Q: What are we starting from?

A: The target is a bacterial DUF5615 domain-containing protein: MKLLLDENLSPKLPNRLSDLFPNSLHVRDVGMKATIDPIVWDYAKDNDLMIVSKDADMHDLSLVFGNPPKVIWFRLGNCSTLEIENLLRREFSAIKLFYEDENLSLLALS

The binder is a nanobody, numbered sequentially along its chain: DVQLVESGGGLVQPGGSLRLSCAASGFTLEDLSNGWFRQAPGKEREFIGSISRDGGAIFYAVSEKGRFTISRDNSKNTLYLQMNSLRPEDTAVYYCAAGKFLILYEAADYWGQGTLVTVSS

The predicted pose of the binder on its target:
């Protein structure tokens, strides 16, 4: 399972999560600025990346651009990088079920 | 006895919003996964989404495309479905359900009676 972390998350997260989510990327790693860019969503779709964001508008963005790609949304608002990492690690089994299910498009975590 | 009772259905215009409620009695919603399904006339029952026992994970089906939000108020033992940008294709009977593995589909242990939502001009 590979993640694409949006611009509002730490670019250090892909390396910190490489044990559970190998080959994950940050939008910076691919020269992109923002998840609202259609190019970012096409890149995620074409490369089997799940978009990870804490953006409050993720429901609306998922409507316009998503499925594929699947979206993981943090409802925690302003949270630290450590909190994001710990939540992704804690919910790994739920994320795996989400990834494997063709009928699911959005996973909200908190 | 265990009951799930949906409410809040009705007639709404395309583009409108509606909030459904599901009140549980005879058990605590936090003890199971709970979620929403719908069934349009002549169609199979369709999964909408579910919330985990502790509320830490909420799963949404592809058909939603981000228009629906599931929430739960544990103090009221009530599950909610907020529906936005409603379309005629959303016309269905909406059911709440509870079970151990609701996210893995139709493994619900308990079902409500349903509430009708009609989206029409």
């Amino acid at each position: 399972m590979k993640l694409l972390l949006d611009e509002n998350l730490s670019p250090k997260l892909p390396n910190r999560l490489s044990d559970l989510f190998p080959n994950s990327l940050h939008v910076r790693d691919v020269g992109m600025k923002a998840t609202i860019d259609p190019i970012v969503w096409d890149y995620a779709k074409d490369n089997d990346l799940m978009i990870v964001s804490k953006d409050a508008d993720m429901h609306d963005l998922s409507l316009v651009f998503g499925n594929p790609p699947k979206v993981i949304w943090f409802r925690l608002g302003n949270c630290s990088t450590l909190e994001i990492e710990n939540l992704l690690r804690r919910e790994f089994s739920a994320i795996k079920l989400f990834y494997e299910d063709e009928n699911l498009s959005l996973l909200a975590l908190s | 006895d265990v009951q799930l009772v949906e409410s809040g259905g009705g007639l709404v215009q395309p583009g409108g919003s509606l909030r459904l409620s599901c009140a549980a009695s005879g058990f605590t919603l936090e003890d199971l996964s709970n979620g929403w399904f719908r069934q349009a006339p002549g169609k199979e029952r369709e999964f909408i989404g579910s919330i985990s026992r502790d509320g830490g994970a909420i799963f949404y089906a592809v058909s939603e495309k981000g228009r629906f939000t599931i929430s739960r108020d544990n103090s009221k033992n009530t599950l909610y479905l907020q529906m936005n940008s409603l379309r005629p294709e959303d016309t269905a009977v909406y059911y709440c359900a509870a079970g151990k593995f609701l996210i893995l589909y139709e493994a619900a242990d308990y079902w409500g009676q349903g509430t009708l939502v009609t989206v029409s001009s």

Q: Where do they meet?

A: The binder's CDR2 and adjoining framework form backbone hydrogen bonds along the target's strand around Ser105 to Leu109. Beside it, a target helix presents Glu91, Ala94, Leu97 and Phe98. All structures and outcomes here are computed predictions, not laboratory measurements.

Q: Binder Gly56 and Ile58 bond to the backbone of target Ser110 and Ala108, while Tyr105 touches target Asn103. Is G56Y/I58T/Y105T an upgrade?

A: No, a large predicted downgrade, with no reliable placement on the target. Tyr56 may crowd the strand's end, but no mutation is isolated. The starting design remains the template.

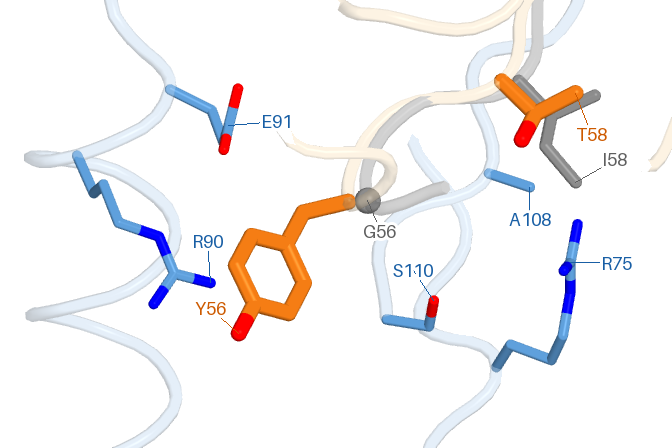
G56Y/I58T is shown near target Ala108 and Ser110, with old side chains gray, new ones orange and target residues blue. In every panel, a dashed line is a polar contact in that particular model; a bond that most other predictions lack is treated as absent in the text.

Q: Binder Ala57 grazes target Glu91 and Leu109; binder Leu32 and Leu104 lack steady contacts. How would you summarise L32Y/A57I/L104Y?

A: Enhanced predicted binding, so this candidate becomes the template. Ile57 rests against target Glu91 and Leu109, and Tyr104 hydrogen-bonds to target Asp101. Binder Asp54 no longer sits near target Glu91, though Lys65 loses target Leu63. Fuller packing and less repulsion may both help.

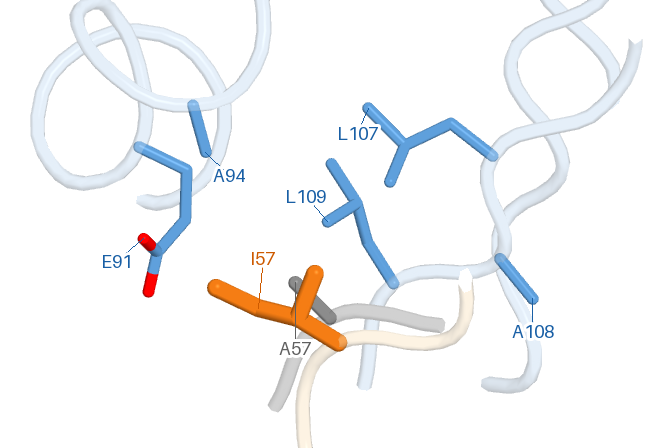
A57I is shown beside target Glu91, Ala94 and Leu109.

Q: Binder Gly55 skims target Ser110, Ile103 contacts target Leu97 and Leu104, and Tyr104 bonds to target Asp101. After G55S/I103K/Y104K, is binding more or less avid?

A: Much less, by prediction, and no convincing complex forms. Two lysines may be poorly suited beside those leucines.

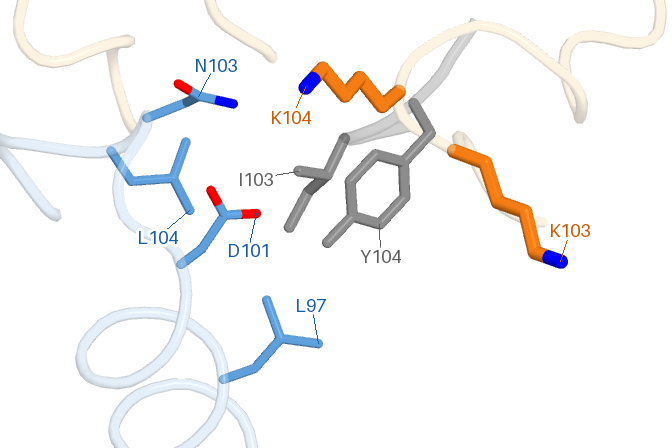
I103K/Y104K is overlaid on the template's pose near target Leu97 and Asp101.

Q: Binder Gly56 bonds to target Ser110, Phe101 touches target Leu97, and Ala107 has no steady partner. What does G56S/F101W/A107V do to affinity?

A: It lowers predicted affinity. Ser56 keeps the backbone bond, but neither Trp101 nor Ile103 holds target Leu97, suggesting a displaced CDR3.

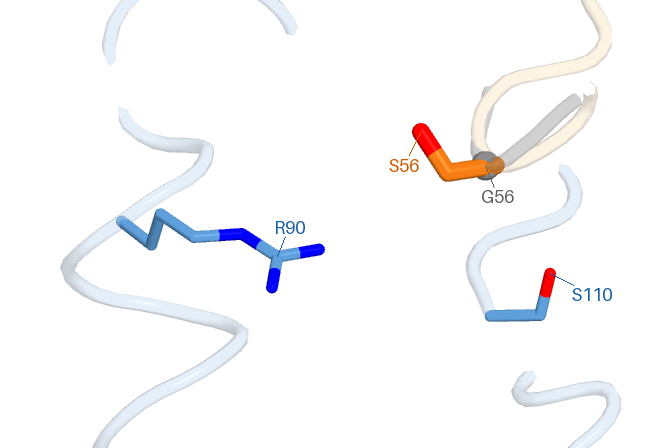
G56S is shown near target Arg90 and Ser110.

Q: G56S/L102E/A108P repeats the serine and replaces two binder residues without lasting contacts. Which way does affinity shift?

A: Upward, in the prediction, making this the template. Ser56 retains its bond, and binder Tyr104 gains target Leu104, although Phe101 leaves target Leu97. Glu102 and Pro108 make no steady contacts, so they may act through loop shape.

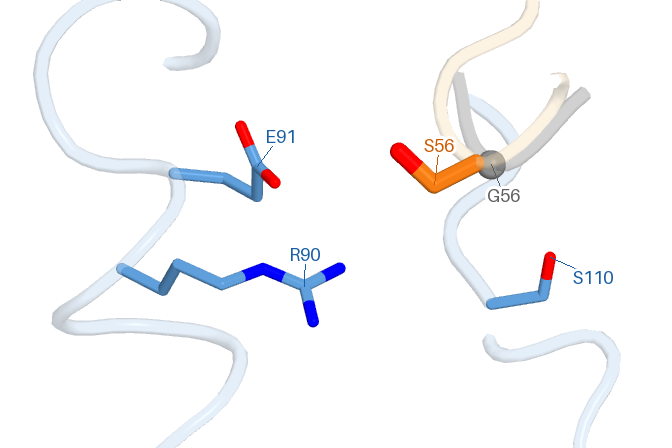
G56S is shown with target Arg90, Glu91 and Ser110.

Q: Binder Ile58 contacts target Arg75 and Ala108, Phe59 nestles among target Phe98, Leu104 and Leu107, and Ile103 meets target Leu97. Is I58P/F59L/I103W an upgrade?

A: No, a steep predicted downgrade, without a dependable pose. Proline lacks the amide hydrogen used in strand pairing, and leucine may fill Phe59's space poorly.

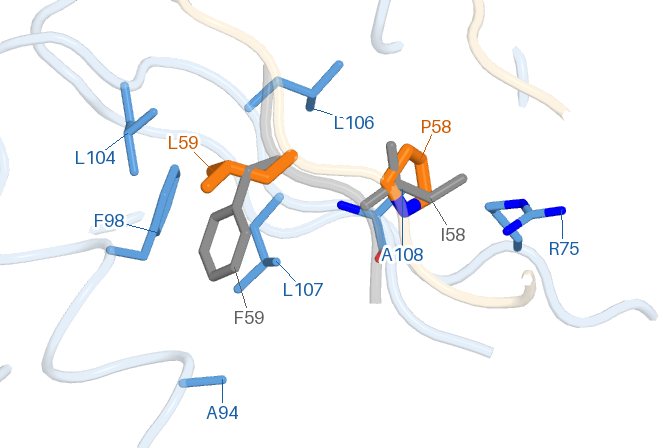
I58P/F59L is overlaid on the template's pose near target Phe98 and Ala108.

Q: Binder Ile57 lies against target Glu91 and Leu109, Phe59 against target Phe98, and Tyr104 against target Asp101. What is the consequence of I57D/F59V/Y104N?

A: Greatly reduced predicted binding, with no settled placement. Aspartate may repel target Glu91, while valine offers less packing surface.

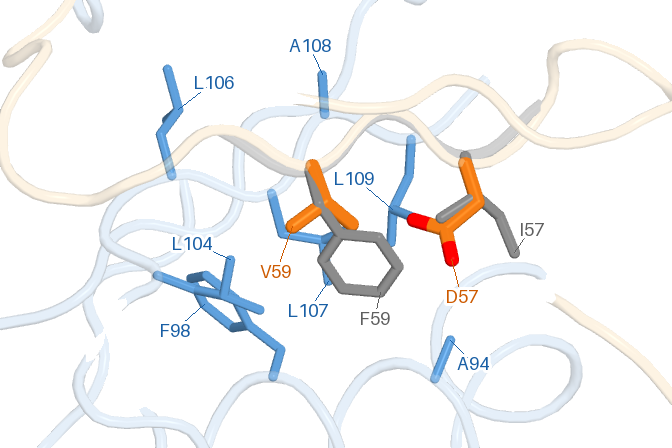
I57D/F59V is overlaid on the template's pose near target Phe98 and Leu109.

Q: Binder Gly55 brushes target Arg75 and Ser110, while Phe59 and Ile103 cover target Phe98 and Leu97. Does G55L/F59N/I103M bind more or less avidly?

A: Far less, the prediction suggests, and its position is uncertain. Polar asparagine probably suits Phe59's hydrophobic surroundings badly.

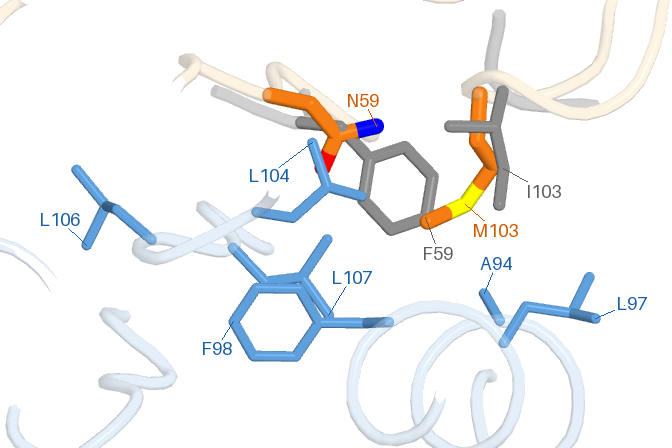
F59N/I103M is shown beside target Leu97, Phe98 and Leu107.

Q: What does I58P/F59R/I103Y do to affinity, replacing the binder residues that contact target Ala108, Phe98 and Leu97?

A: It sharply lowers predicted affinity, leaving no credible pose. Disrupted strand pairing and a buried charge are both plausible causes.

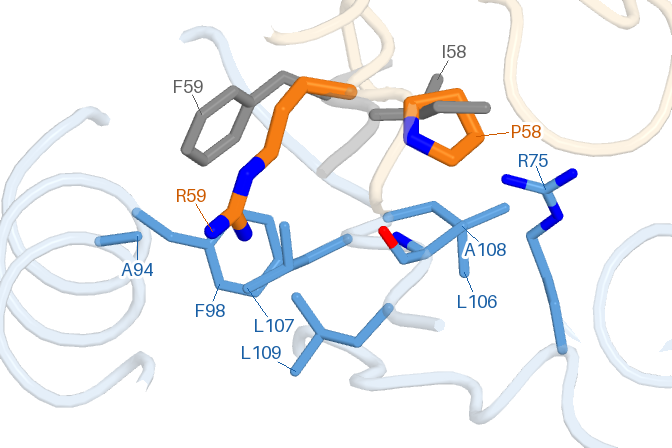
I58P/F59R is overlaid on the template's pose near target Phe98 and Ala108.

Q: Binder Ser56, Ile57 and Phe59 meet target Ser110, Leu109 and Leu107, respectively. Which way does S56L/I57N/F59L move affinity?

A: Far downward, as modelled, with no trustworthy placement. Weakening two hydrophobic contacts together may be too costly.

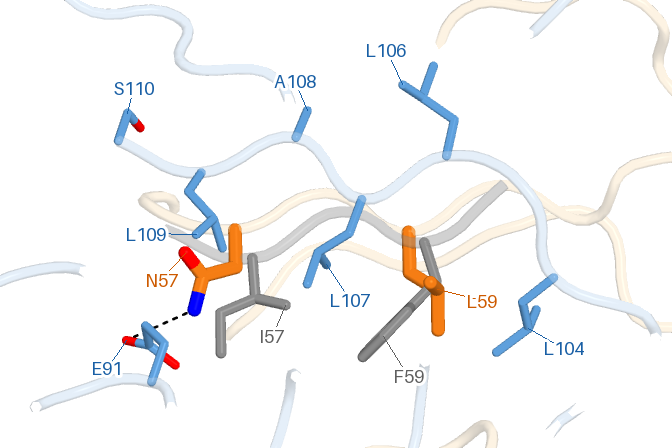
I57N/F59L is shown near target Glu91, Leu107 and Leu109.

Q: Binder Ser56, Ile103 and Tyr104 contact target Ser110, Leu97 and Asp101. Is S56D/I103L/Y104R an upgrade?

A: No, a large predicted downgrade. Asp56 might repel target Glu91, but there are no reliable contacts to explain the result.

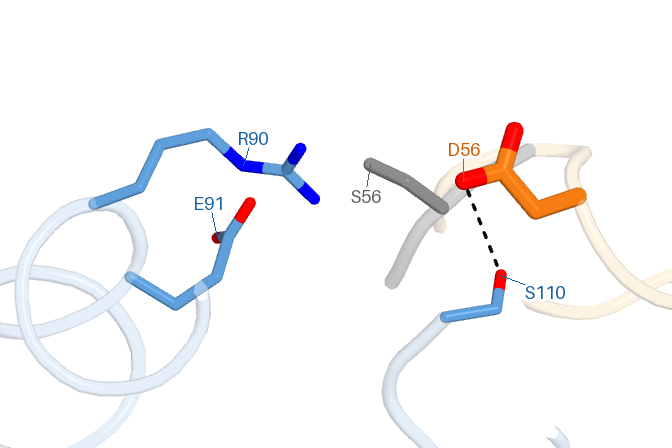
S56D is shown beside target Arg90, Glu91 and Ser110.

Q: Binder Ile57, Ile58 and Phe59 line target Leu109, Ala108 and Leu107. How does I57H/I58H/F59Q affect binding?

A: Predicted binding is greatly reduced, and no clear pose emerges. These more polar side chains probably match the hydrophobic surface poorly.

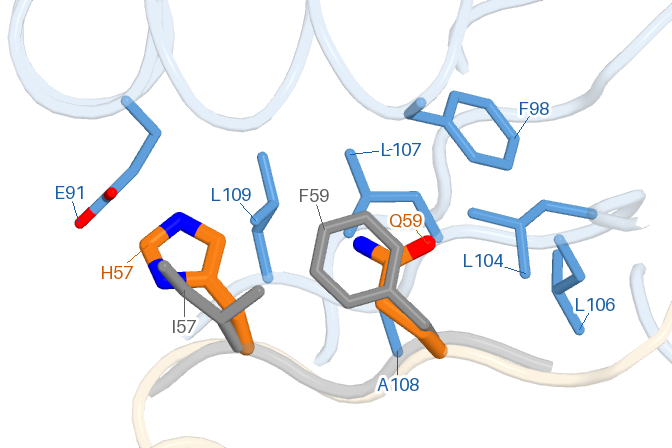
I57H/F59Q is overlaid on the template's pose near target Phe98 and Leu109.

Q: Binder Ile57 touches target Glu91 and Leu109, Tyr104 touches target Asp101 and Leu104, and Lys100 lacks a steady partner. Is I57V/K100E/Y104L more or less avid?

A: Apparently neither; predicted binding is about unchanged, and the template stays. Val57 preserves the packing, while binder Leu104 loses tyrosine's contacts and Tyr60 leaves target His59. Tyr104 therefore seems dispensable, unless another mutation compensates.

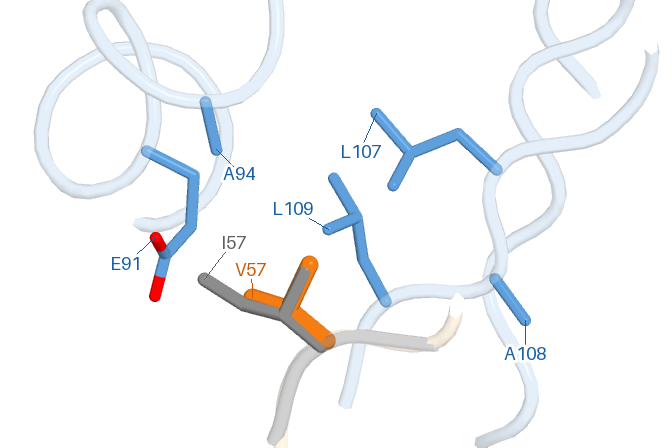
I57V is shown beside target Glu91 and Leu109.

Q: Binder Ile57 meets target Glu91 and Leu109, Ile103 meets target Leu97, and binder Glu102 has no lasting contact. What does I57F/E102W/I103F do to affinity?

A: It sharply lowers predicted affinity, with no reliable pose. The larger aromatic side chains may crowd the interface.

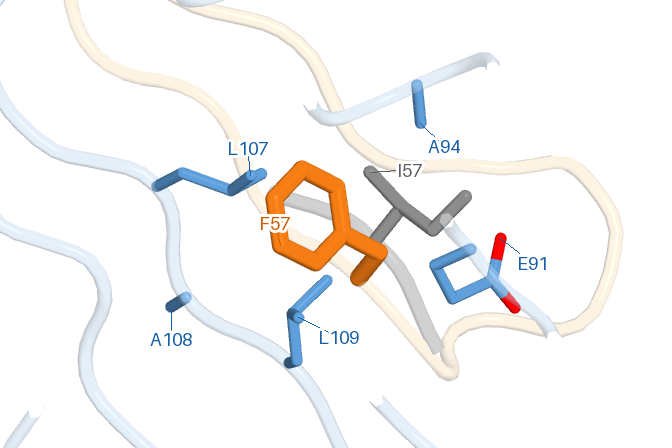
I57F is overlaid on the template's pose near target Glu91 and Leu109.

Q: Binder Ser56, Ile58 and Phe59 meet target Ser110, Arg75 and Phe98. Which way does S56K/I58N/F59M shift affinity?

A: Downward, as modelled. The backbone bonds survive, Asn58 hydrogen-bonds to target Arg75, and Met59 occupies the hydrophobic patch. However, Lys56 approaches target Arg90, and Tyr60 loses target His59. Repulsion or the missing aromatic ring could be responsible.

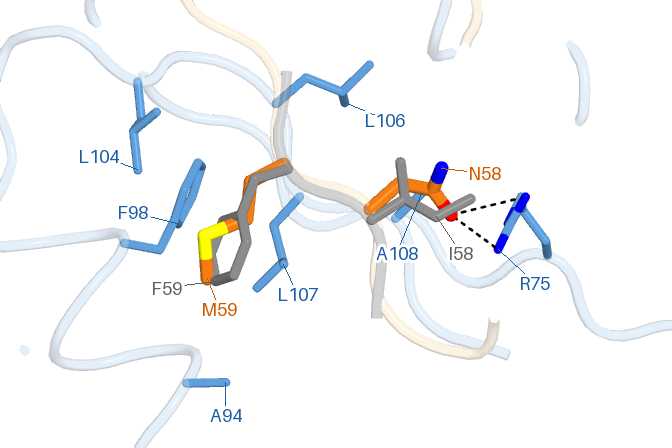
I58N/F59M is shown beside target Arg75, Phe98 and Ala108.

Q: Binder Ile103 touches target Leu97, while Asn34 and Tyr105 have no stable contacts. Is N34A/I103D/Y105R an upgrade?

A: Yes, a predicted upgrade, and the new template. Asp103 still meets target Leu97, Arg105 grazes target Asp101, and Ile57 gains target Ala94. Charge attraction or subtle repositioning may help, though no mutation can be credited alone.

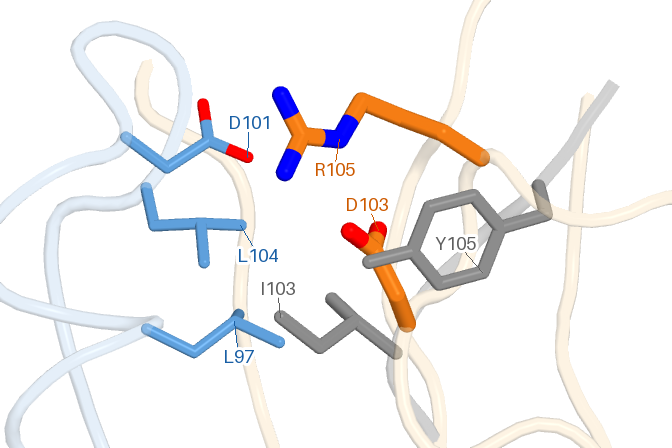
I103D/Y105R is shown near target Leu97 and Asp101.

Q: Binder Ser56 and Ile58 pair with target Ser110 and Ala108, and Asp103 touches target Leu97. How would you summarise S56Y/I58L/D103L?

A: Greatly reduced predicted binding. Strand pairing persists, but Leu103 cedes target Leu97 to binder Tyr104 and Arg105. Tyr104 loses its bond to target Asp101, and Ile57 and Phe59 lose target Ala94, suggesting a looser fit against the helix.

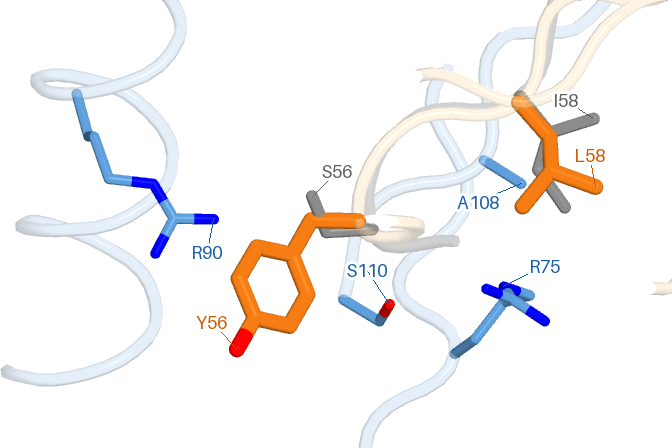
S56Y/I58L is shown beside target Arg75, Ala108 and Ser110.

Q: Binder Ser56, Ile57 and Asp103 contact target Ser110, Ala94 and Leu97. After S56I/I57M/D103Y, is binding more or less avid?

A: Much less, by prediction. Met57 adds target Leu107 and Arg105 forms a salt bridge with target Asp101, while Phe59 loses target Ala94. These contacts do not explain so large a drop.

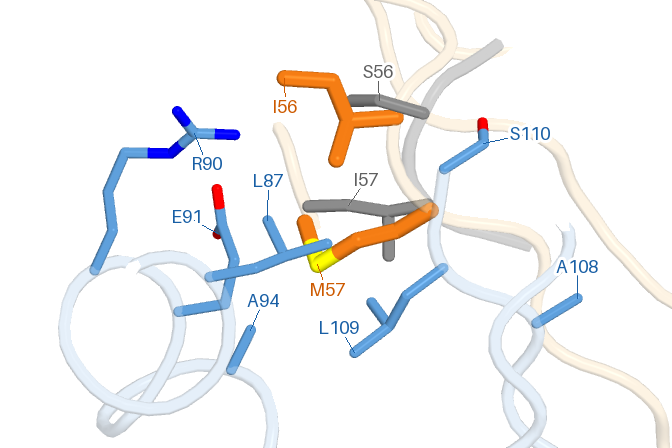
S56I/I57M is shown near target Glu91, Ala94 and Ser110.

Q: Which design comes out best?

A: The one carrying L32Y/N34A/G56S/A57I/L102E/I103D/L104Y/Y105R/A108P, predicted to bind far better than the start, with a moderately confident interface: DVQLVESGGGLVQPGGSLRLSCAASGFTLEDYSAGWFRQAPGKEREFIGSISRDGSIIFYAVSEKGRFTISRDNSKNTLYLQMNSLRPEDTAVYYCAAGKFEDYREAPDYWGQGTLVTVSS

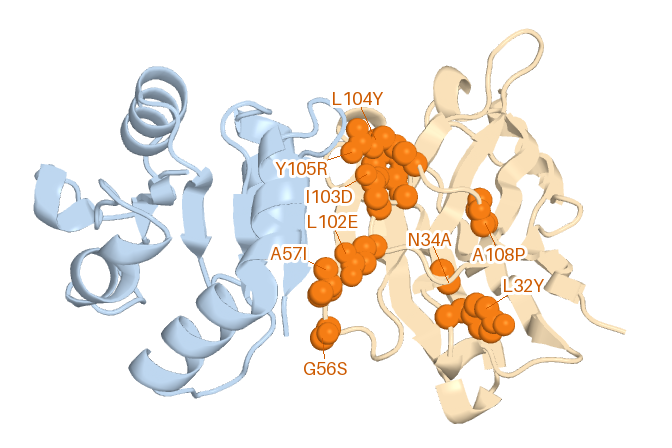
The final complex shows the target in pale blue, the binder in pale orange and the mutated side chains as orange spheres.

Q: What does this target want from a binder?

A: The predictions favor backbone pairing through binder positions 56, 58, 60 and 62, supported by isoleucine or valine at 57 and phenylalanine at 59 between the target's strand and helix. They favor a small residue at 56, isoleucine at 58, and isoleucine or aspartate at 103 against target Leu97. Binder Tyr104 reaches target Asp101 but appears replaceable.

They disfavor proline in the paired strand, bulk at 56, polar or large residues at 57, and replacing Phe59. Because every candidate combines mutations, these individual preferences remain inferences.